Exposed aromatic rings, aliphatic side chains and charges of both signs lie close together on this site of a polymerase beta nucleotidyltransferase domain-containing protein. A binder has to cover the nonpolar patches while leaving each nearby charge either a partner or access to water.

The target sequence: MNAVNLVRIKKIDDELIDYIARLVTEVIAPEKIIVFGSYAYGTPGKESDIDILVIVKESSLPRYKRSIPLYKELSGILIPKDLLVYTEDEIDEWSEVPQSFITTICKKGRVIYEKDKA

The starting design, a 70-residue minibinder: DYKFARYQIFRIARRQLRDVFGVDVPPSVKTFSDLRTLLRIYAGKSDNPKAAKKVYEEIREMIDEAEEEQ

Predicted starting complex, target first:
Amino acid sequence: MNAVNLVRIKKIDDELIDYIARLVTEVIAPEKIIVFGSYAYGTPGKESDIDILVIVKESSLPRYKRSIPLYKELSGILIPKDLLVYTEDEIDEWSEVPQSFITTICKKGRVIYEKDKA
Amino acid sequence: DYKFARYQIFRIARRQLRDVFGVDVPPSVKTFSDLRTLLRIYAGKSDNPKAAKKVYEEIREMIDEAEEEQ
Repeated sequence: MNAVNLVRIKKIDDELIDYIARLVTEVIAPEKIIVFGSYAYGTPGKESDIDILVIVKESSLPRYKRSIPLYKELSGILIPKDLLVYTEDEIDEWSEVPQSFITTICKKGRVIYEKDKA
Repeated sequence: DYKFARYQIFRIARRQLRDVFGVDVPPSVKTFSDLRTLLRIYAGKSDNPKAAKKVYEEIREMIDEAEEEQ
């Protein structure tokens, strides 16, 4: 997948997901990237968003601003995107709410990138 | 930018309300004041008060952060 085809992308597949993961890692230092929602554990519709949680070790930004650079970097991809950036500490706090969407993402989501653990 | 931040906050709120409460944000809810009111209502009516409180606190904190940037 290359940038020339971004305006015409109509279908989300593994090649596009890998491309998105690479772009995300160029902009932010993720510990983990997880696809959630219909593309991970649902049935995607024709116009479904791709839902992505990016987990970082720390962030100096307010939660709502953390994804702004990601949306800018991915702006050439015209598929609707729902990008969330949470810190590891925030993920731990949400783990106390078993039915929350954060906890569901961590349990059932599709991990598409994990920082080298070697 | 503030317009993008507002869009993102509403997007998170819609997701949280649907996933935790099974409800959609009405189209008439367009301002942070409207959203705060809606969240307060659902937090007070939920059969799962711990989840409701966490959702309310997360979204309220994001709104407060966005408004402090002005």

All structures here are computed, and every verdict on binding comes from a prediction about the interface rather than a measurement.

The binder faces the target mainly through helices 1 and 3. Each trial edits the working design, meaning the best so far, and is compared with it. Edits always refer to binder residues.

## Trial 1: R11K and K54A

What happens when R11K in helix 1 is combined with K54A in helix 3? The pair is predicted to be harmful, and the starting design stays. Before the edits, binder R11 rests against target D82, and binder K54 lies across target W94 and V97. The variant cannot be placed reliably, so its contacts are unknown. Alanine lacks lysine's long hydrocarbon stretch for covering a ring, but neither edit can be singled out.

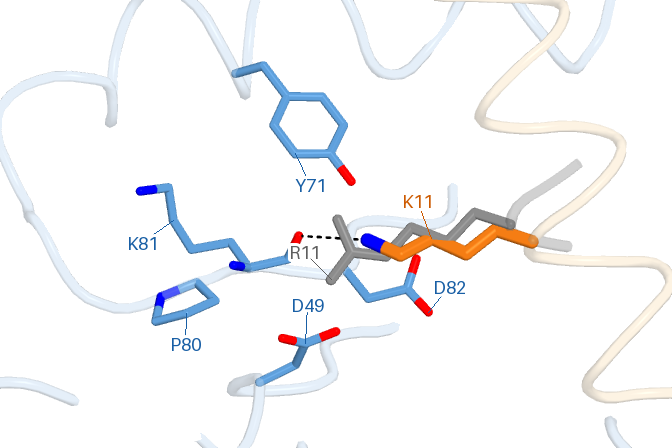
R11K near target Y71 and D82, with the old side chain in gray, the new one in orange and target residues in blue. Only one of the repeated predictions is pictured each time, with dashes for its possible hydrogen bonds; the text goes by what most predictions agree on, which may be fewer bonds.

## Trial 2: D19A

How does D19A in helix 1 fare? It gives a better predicted binder and is carried forward. The aspartate lies against target F101, while alanine touches both F101 and S100. Binder V20 also reaches S100, and binder Q16 gains contact with target W94 and a hydrogen bond to the F101 backbone, although binder I9 leaves target Y64. Removing a charge from beside a nonpolar ring probably lets this end of the helix settle.

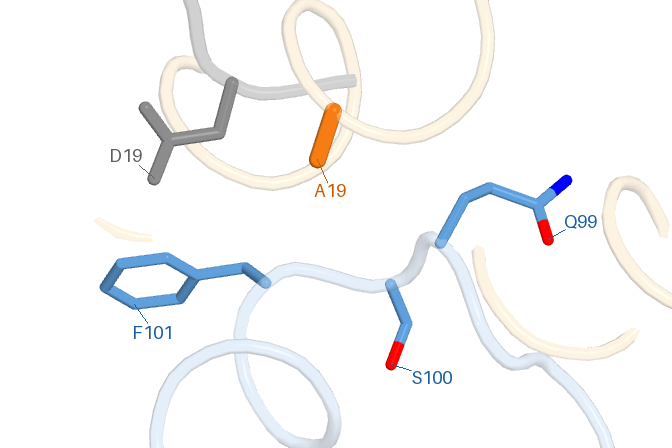
D19A with target Q99, S100 and F101.

## Trial 3: A51V

What does A51V do in helix 3? The predicted effect is negative, so alanine stays. Binder A51 only grazes target V97, and valine makes fuller contact. Elsewhere, binder R11 trades hydrogen bonds to target Y71 and the L83 backbone for a salt bridge with target D49. The branched side chain may shift the binder's seating, and it also suits a helix less well than alanine.

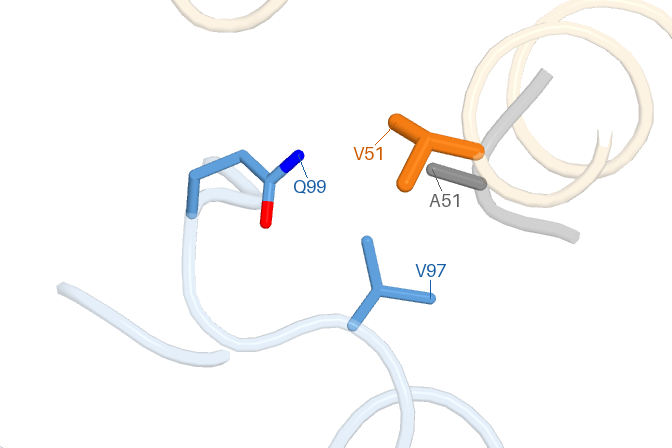
A51V with target V97 and Q99.

## Trial 4: S33D and N48D

What follows from S33D in helix 2 together with N48D in a loop? The pair is predicted to be helpful, and both edits enter the working design. Binder position 33 has no stable target contact before or after. Binder N48 by now scarcely reaches target Q99, whereas aspartate hydrogen-bonds to it, and binder R11 loses its bond to the target L83 backbone. A carboxylate is a good acceptor for a glutamine amide, but the credit cannot be divided between the edits.

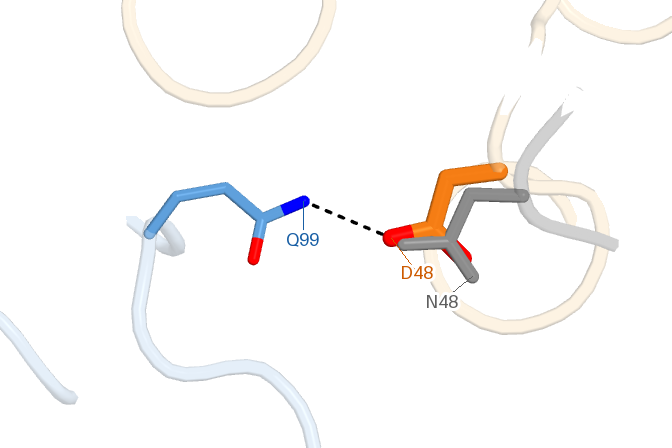
N48D with target Q99.

## Trial 5: F4W

Does F4W, early in helix 1, make a difference? It is predicted to be harmless but no improvement, and is not kept. Phenylalanine sits against target I68 and Y71. Tryptophan keeps both, adds target Y64 and hydrogen-bonds to that residue's backbone. Meanwhile, binder K50 and E69 lose packing against target E96 and K65, respectively, which may offset the gain.

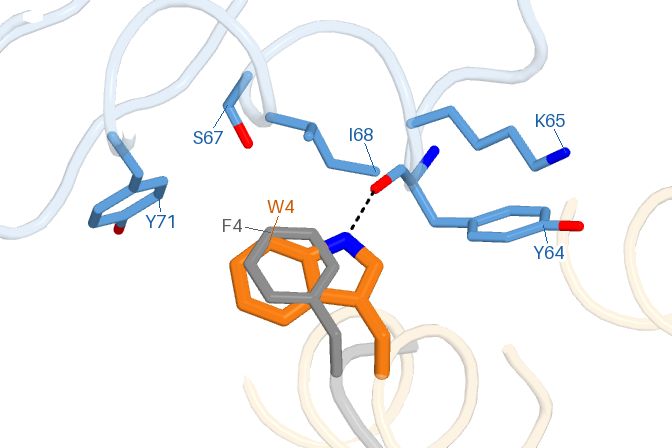
F4W with target Y64, I68 and Y71.

## Trial 6: V55E

How does the design respond to V55E in helix 3? It becomes a much poorer predicted binder, and valine stays. Valine packs against target W94. Glutamate still touches that ring and adds a hydrogen bond to the target F101 backbone, but binder Q16 loses its own bond there and its contact with W94. Binder A19 also leaves target S100. The likely costs are a charge buried among aromatic rings and the displacement of Q16.

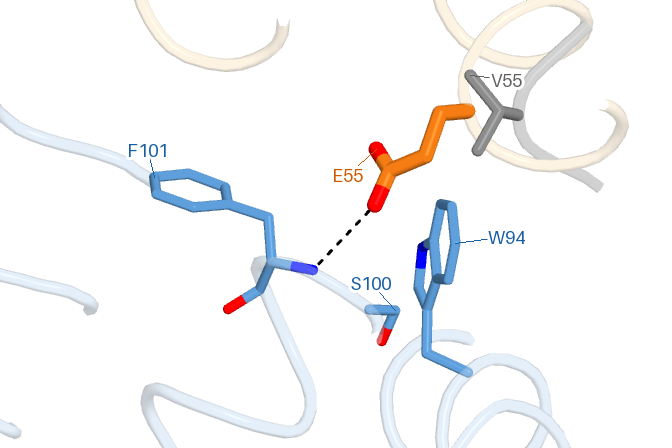
V55E with target W94, S100 and F101.

## Trial 7: Q8Y

What comes of Q8Y in helix 1? The predicted effect is positive, and tyrosine joins the working design. Glutamine makes a hydrogen bond to target S67. Tyrosine gives that up and lies against target R63, Y64 and L84, while binder F4 also reaches Y64. A broad ring covering these side chains seems to be worth more than an exposed hydrogen bond, for which water competes.

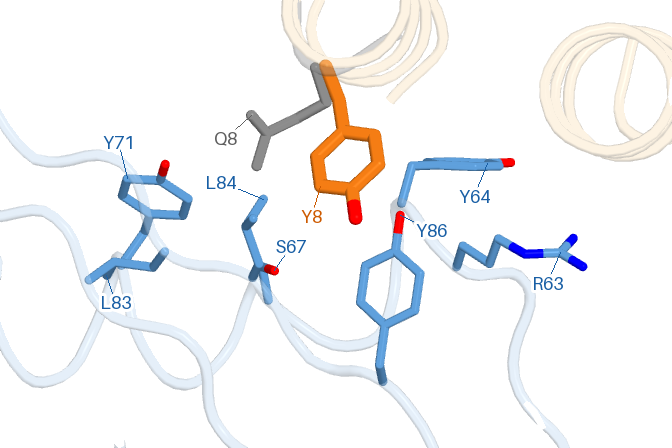
Q8Y with target R63, Y64, S67 and L84.

## Trial 8: K50N

What is the effect of K50N in helix 3? Predicted binding is essentially unchanged, and lysine stays. Binder K50 rests on target E96 and forms a salt bridge with it, while the shorter, neutral asparagine only brushes target E96 and V97. That ion pair apparently contributes little, perhaps because water can satisfy both charges.

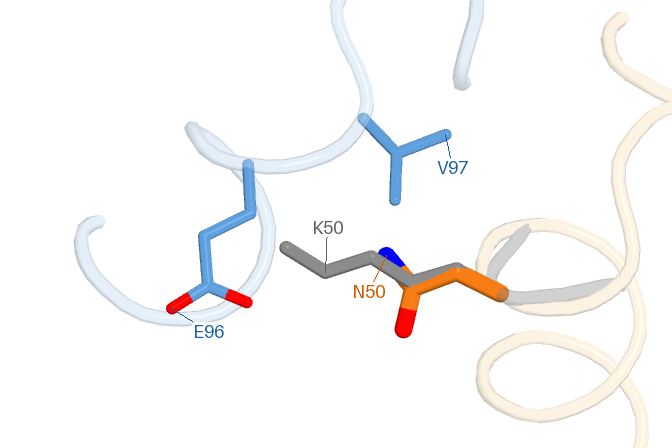
K50N with target E96 and V97.

## Trial 9: Q16K

How does Q16K in helix 1 turn out? It is predicted to be very harmful and is dropped. Glutamine fits against target W94 and F101 and hydrogen-bonds to the F101 backbone. The lysine variant has no dependable modelled pose, so the cause can only be inferred. A neutral amide can both donate and accept hydrogen bonds, whereas lysine only donates and carries a charge that is costly to bury.

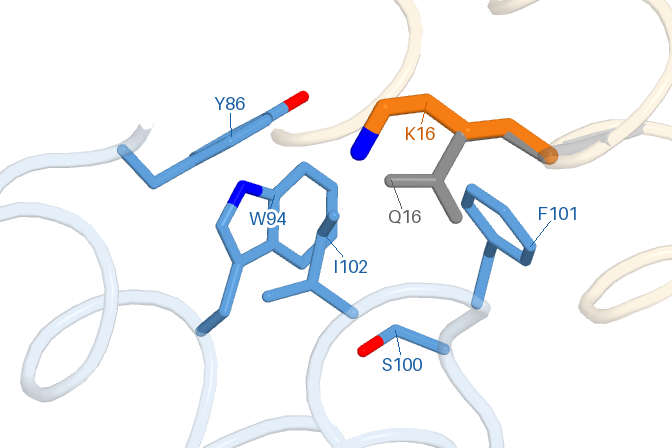
Q16K, with the variant laid onto the earlier design's pose, beside target W94 and F101.

## Trial 10: M62E and E69Q

What do M62E and E69Q do together in helix 3? Their predicted effect is neutral, and neither is kept. At binder position 62, glutamate retains methionine's contact with target R63 and adds a salt bridge. Binder E58 also pairs with R63, but binder E61 and E65 lose their bridges to it, so the arginine largely changes partners. At binder position 69, a salt bridge to target K65 becomes a hydrogen bond with packing. Gains and losses may simply cancel.

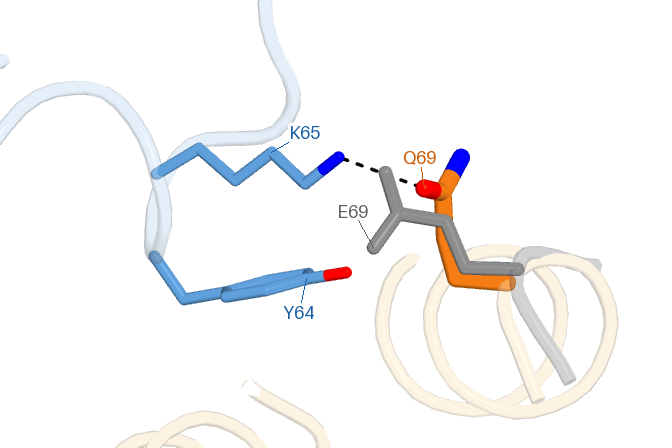
E69Q with target Y64 and K65.

## Trial 11: M62D

What about M62D in the same helix? This variant is a better predicted binder and becomes the working design. Methionine's packing on target R63 gives way to a salt bridge. Binder E58 gains a backbone hydrogen bond to R63 and packs against both it and target Y86. Binder E65 loses its bridge to R63, and binder F4 leaves target Y64. Aspartate's short reach may let the helix sit more snugly, though the comparison with glutamate is clouded by the accompanying E69Q.

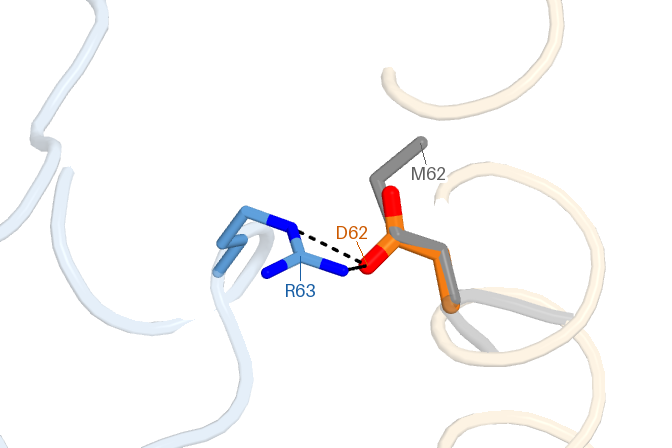
M62D with target R63.

## Trial 12: D1S, Y7R, R11K and E65D

How do D1S at the N-terminus, Y7R and R11K in helix 1, and E65D in helix 3 perform together? The set is predicted to be helpful, and all four are carried forward. Binder positions 1 and 7 make no lasting target contact either way. Binder K11 keeps arginine's packing and salt bridge with target D82 but loses the hydrogen bond to target Y71. Binder D65 touches target P62, as glutamate does.

These contacts do not explain the gain, and no single edit can claim it. Lysine is tolerated at position 11 here, which casts suspicion on K54A in trial 1, although the surrounding sequence differs.

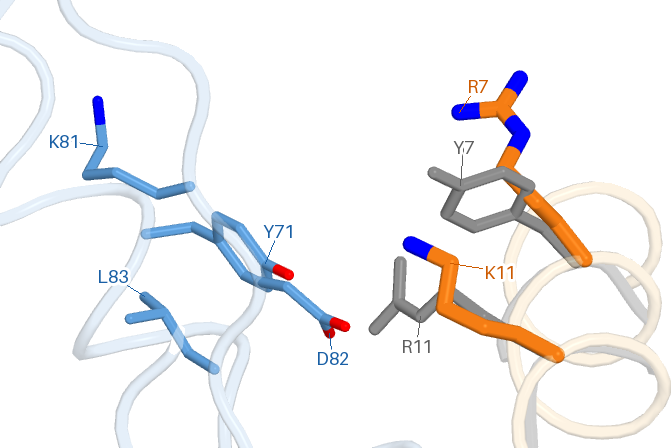
R11K and Y7R with target Y71, K81, D82 and L83.

## Trial 13: F4I and D65E

What results from F4I in helix 1 with D65E in helix 3? The pair is predicted to be harmless, without benefit, and is set aside. Isoleucine gives up phenylalanine's contacts with target I68 and Y71 and only skims target Y64. Binder E65 keeps target P62 and adds packing and a backbone hydrogen bond with Y64, to which binder A66 also bonds. Either the changes offset each other or neither matters much.

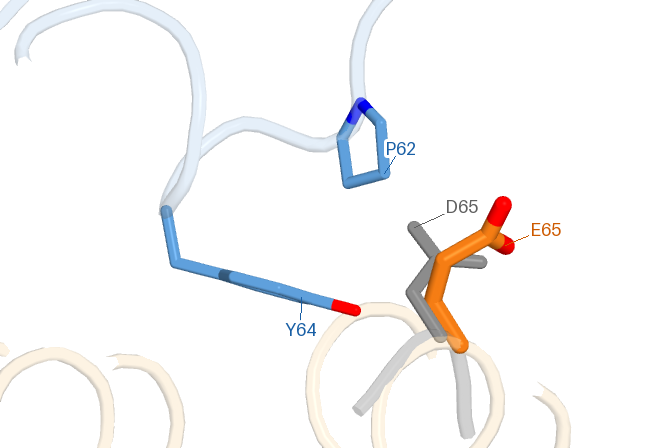
D65E with target P62 and Y64.

## Trial 14: A19I

Where does A19I in helix 1 lead? It gives a poorer predicted binder, so alanine remains. Both side chains touch target S100 and F101, but with isoleucine present, binder A51 loses contact with target V97. Branching close to the backbone may interfere with how the binder sits on this target loop.

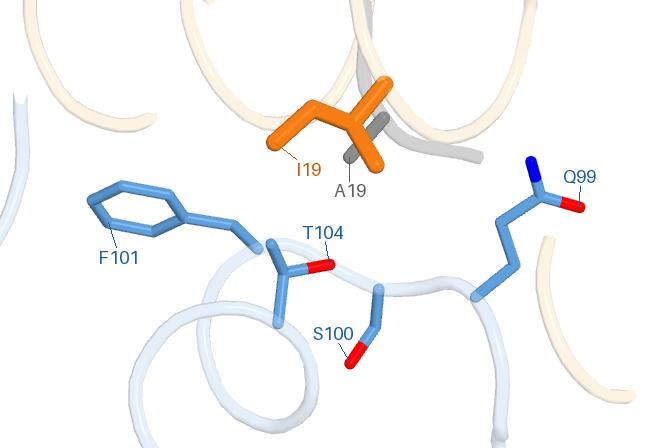
A19I with target S100, F101 and T104.

## Trial 15: A5E

Does A5E in helix 1 matter? The predicted effect is negligible, and the working design is unchanged. Glutamate packs against target Y64 just as alanine does, and binder D65 and A66 gain contacts with the same tyrosine. Position 5 is probably open enough for the carboxylate to stay in water.

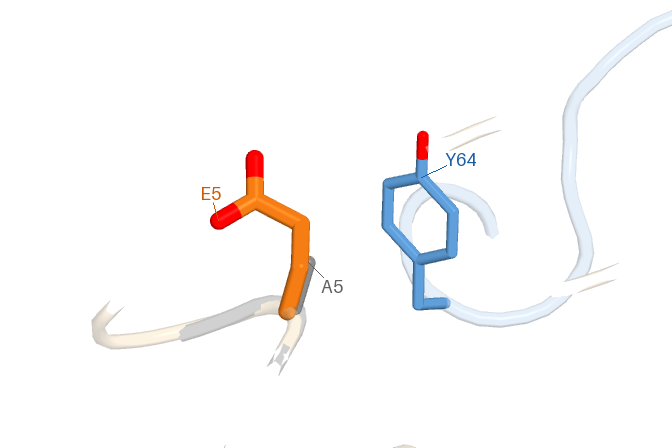
A5E with target Y64.

## Trial 16: E61Q

What does E61Q change in helix 3? It is predicted to be harmless, with no gain, and is not adopted. Glutamate's salt bridge to target R63 dwindles to a faint contact, while binder E58 packs against the arginine. With binder D62 available as a partner, a second acid may be redundant.

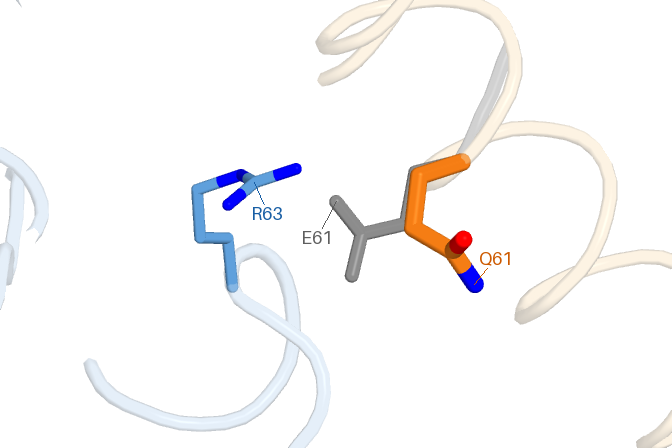
E61Q with target R63.

## Trial 17: A19F

And how does A19F fare in helix 1? Its predicted effect is neutral, so alanine is retained. Phenylalanine keeps the contacts with target S100 and F101 and extends to target T104. Size alone therefore seems not to explain the isoleucine result. A side chain that branches farther from the backbone may find room, although the added contact brings no predicted benefit.

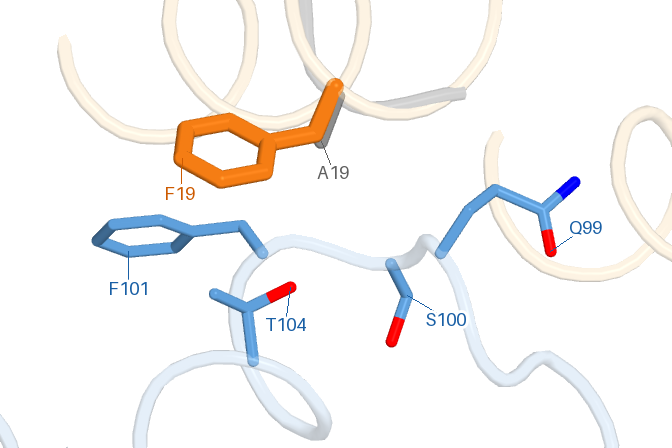
A19F with target S100, F101 and T104.

## Trial 18: Q16M, K50L, K54S and E58A

What happens with Q16M in helix 1 plus K50L, K54S and E58A in helix 3? The predicted effect is strongly negative, and none is kept. Binder M16 still touches target F101 but loses the backbone hydrogen bond and target W94. Binder L50 cannot pair with target E96, and binder S54 abandons target E93, W94 and V97.

Binder A58 keeps the backbone bond to target R63 and some contact with W94, but loses glutamate's hydrogen bonds to target Y86 and W94. Stripping so much from around W94 is a plausible cause, though the blame cannot be assigned to one edit.

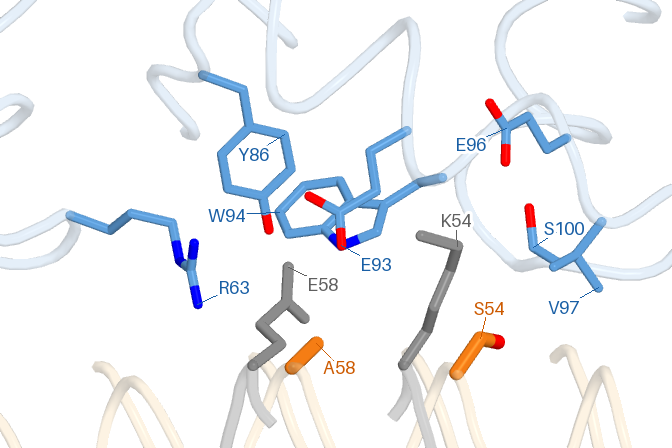
E58A and K54S with target R63, Y86, E93, W94 and V97.

## The resulting design

The best design overall comes from trial 12 and carries D1S, Y7R, Q8Y, R11K, D19A, S33D, N48D, M62D and E65D. It is a much better predicted binder than the start, and its interface is modelled with confidence.

Its sequence: SYKFARRYIFKIARRQLRAVFGVDVPPSVKTFDDLRTLLRIYAGKSDDPKAAKKVYEEIREDIDDAEEEQ

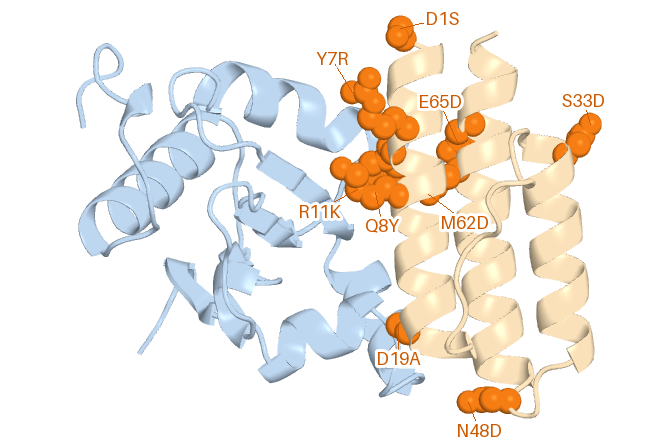
The whole final complex, with the target in pale blue, the binder in pale orange and side chains that differ from the start as orange spheres.

## What this target wants

The predictions favor close, uncharged packing around target W94 and F101, with glutamine at binder position 16, valine at 55 and alanine at 19, where phenylalanine is also tolerated. Binder K54 and E58 complete the contacts around W94 and look worth keeping, though they are only tested alongside other edits.

Toward target R63, Y64 and L84, the predictions favor tyrosine at binder position 8, with aspartate at 62 to pair with the arginine. Positive side chains at binder positions 11 and 15 meet target D82, with R15 also reaching target D51 and binder I12 covering L84. Positions 12 and 15 are untested, and the benefit of binder D48 against target Q99 is not isolated. Binder positions 4, 5, 50 and 61 appear more permissive.

The predictions argue against lysine at binder position 16, acids at 19 or 55, and the beta-branched valine at 51 or isoleucine at 19. An added contact is no guarantee of better predicted binding, especially if it unsettles the residues around target W94 and F101.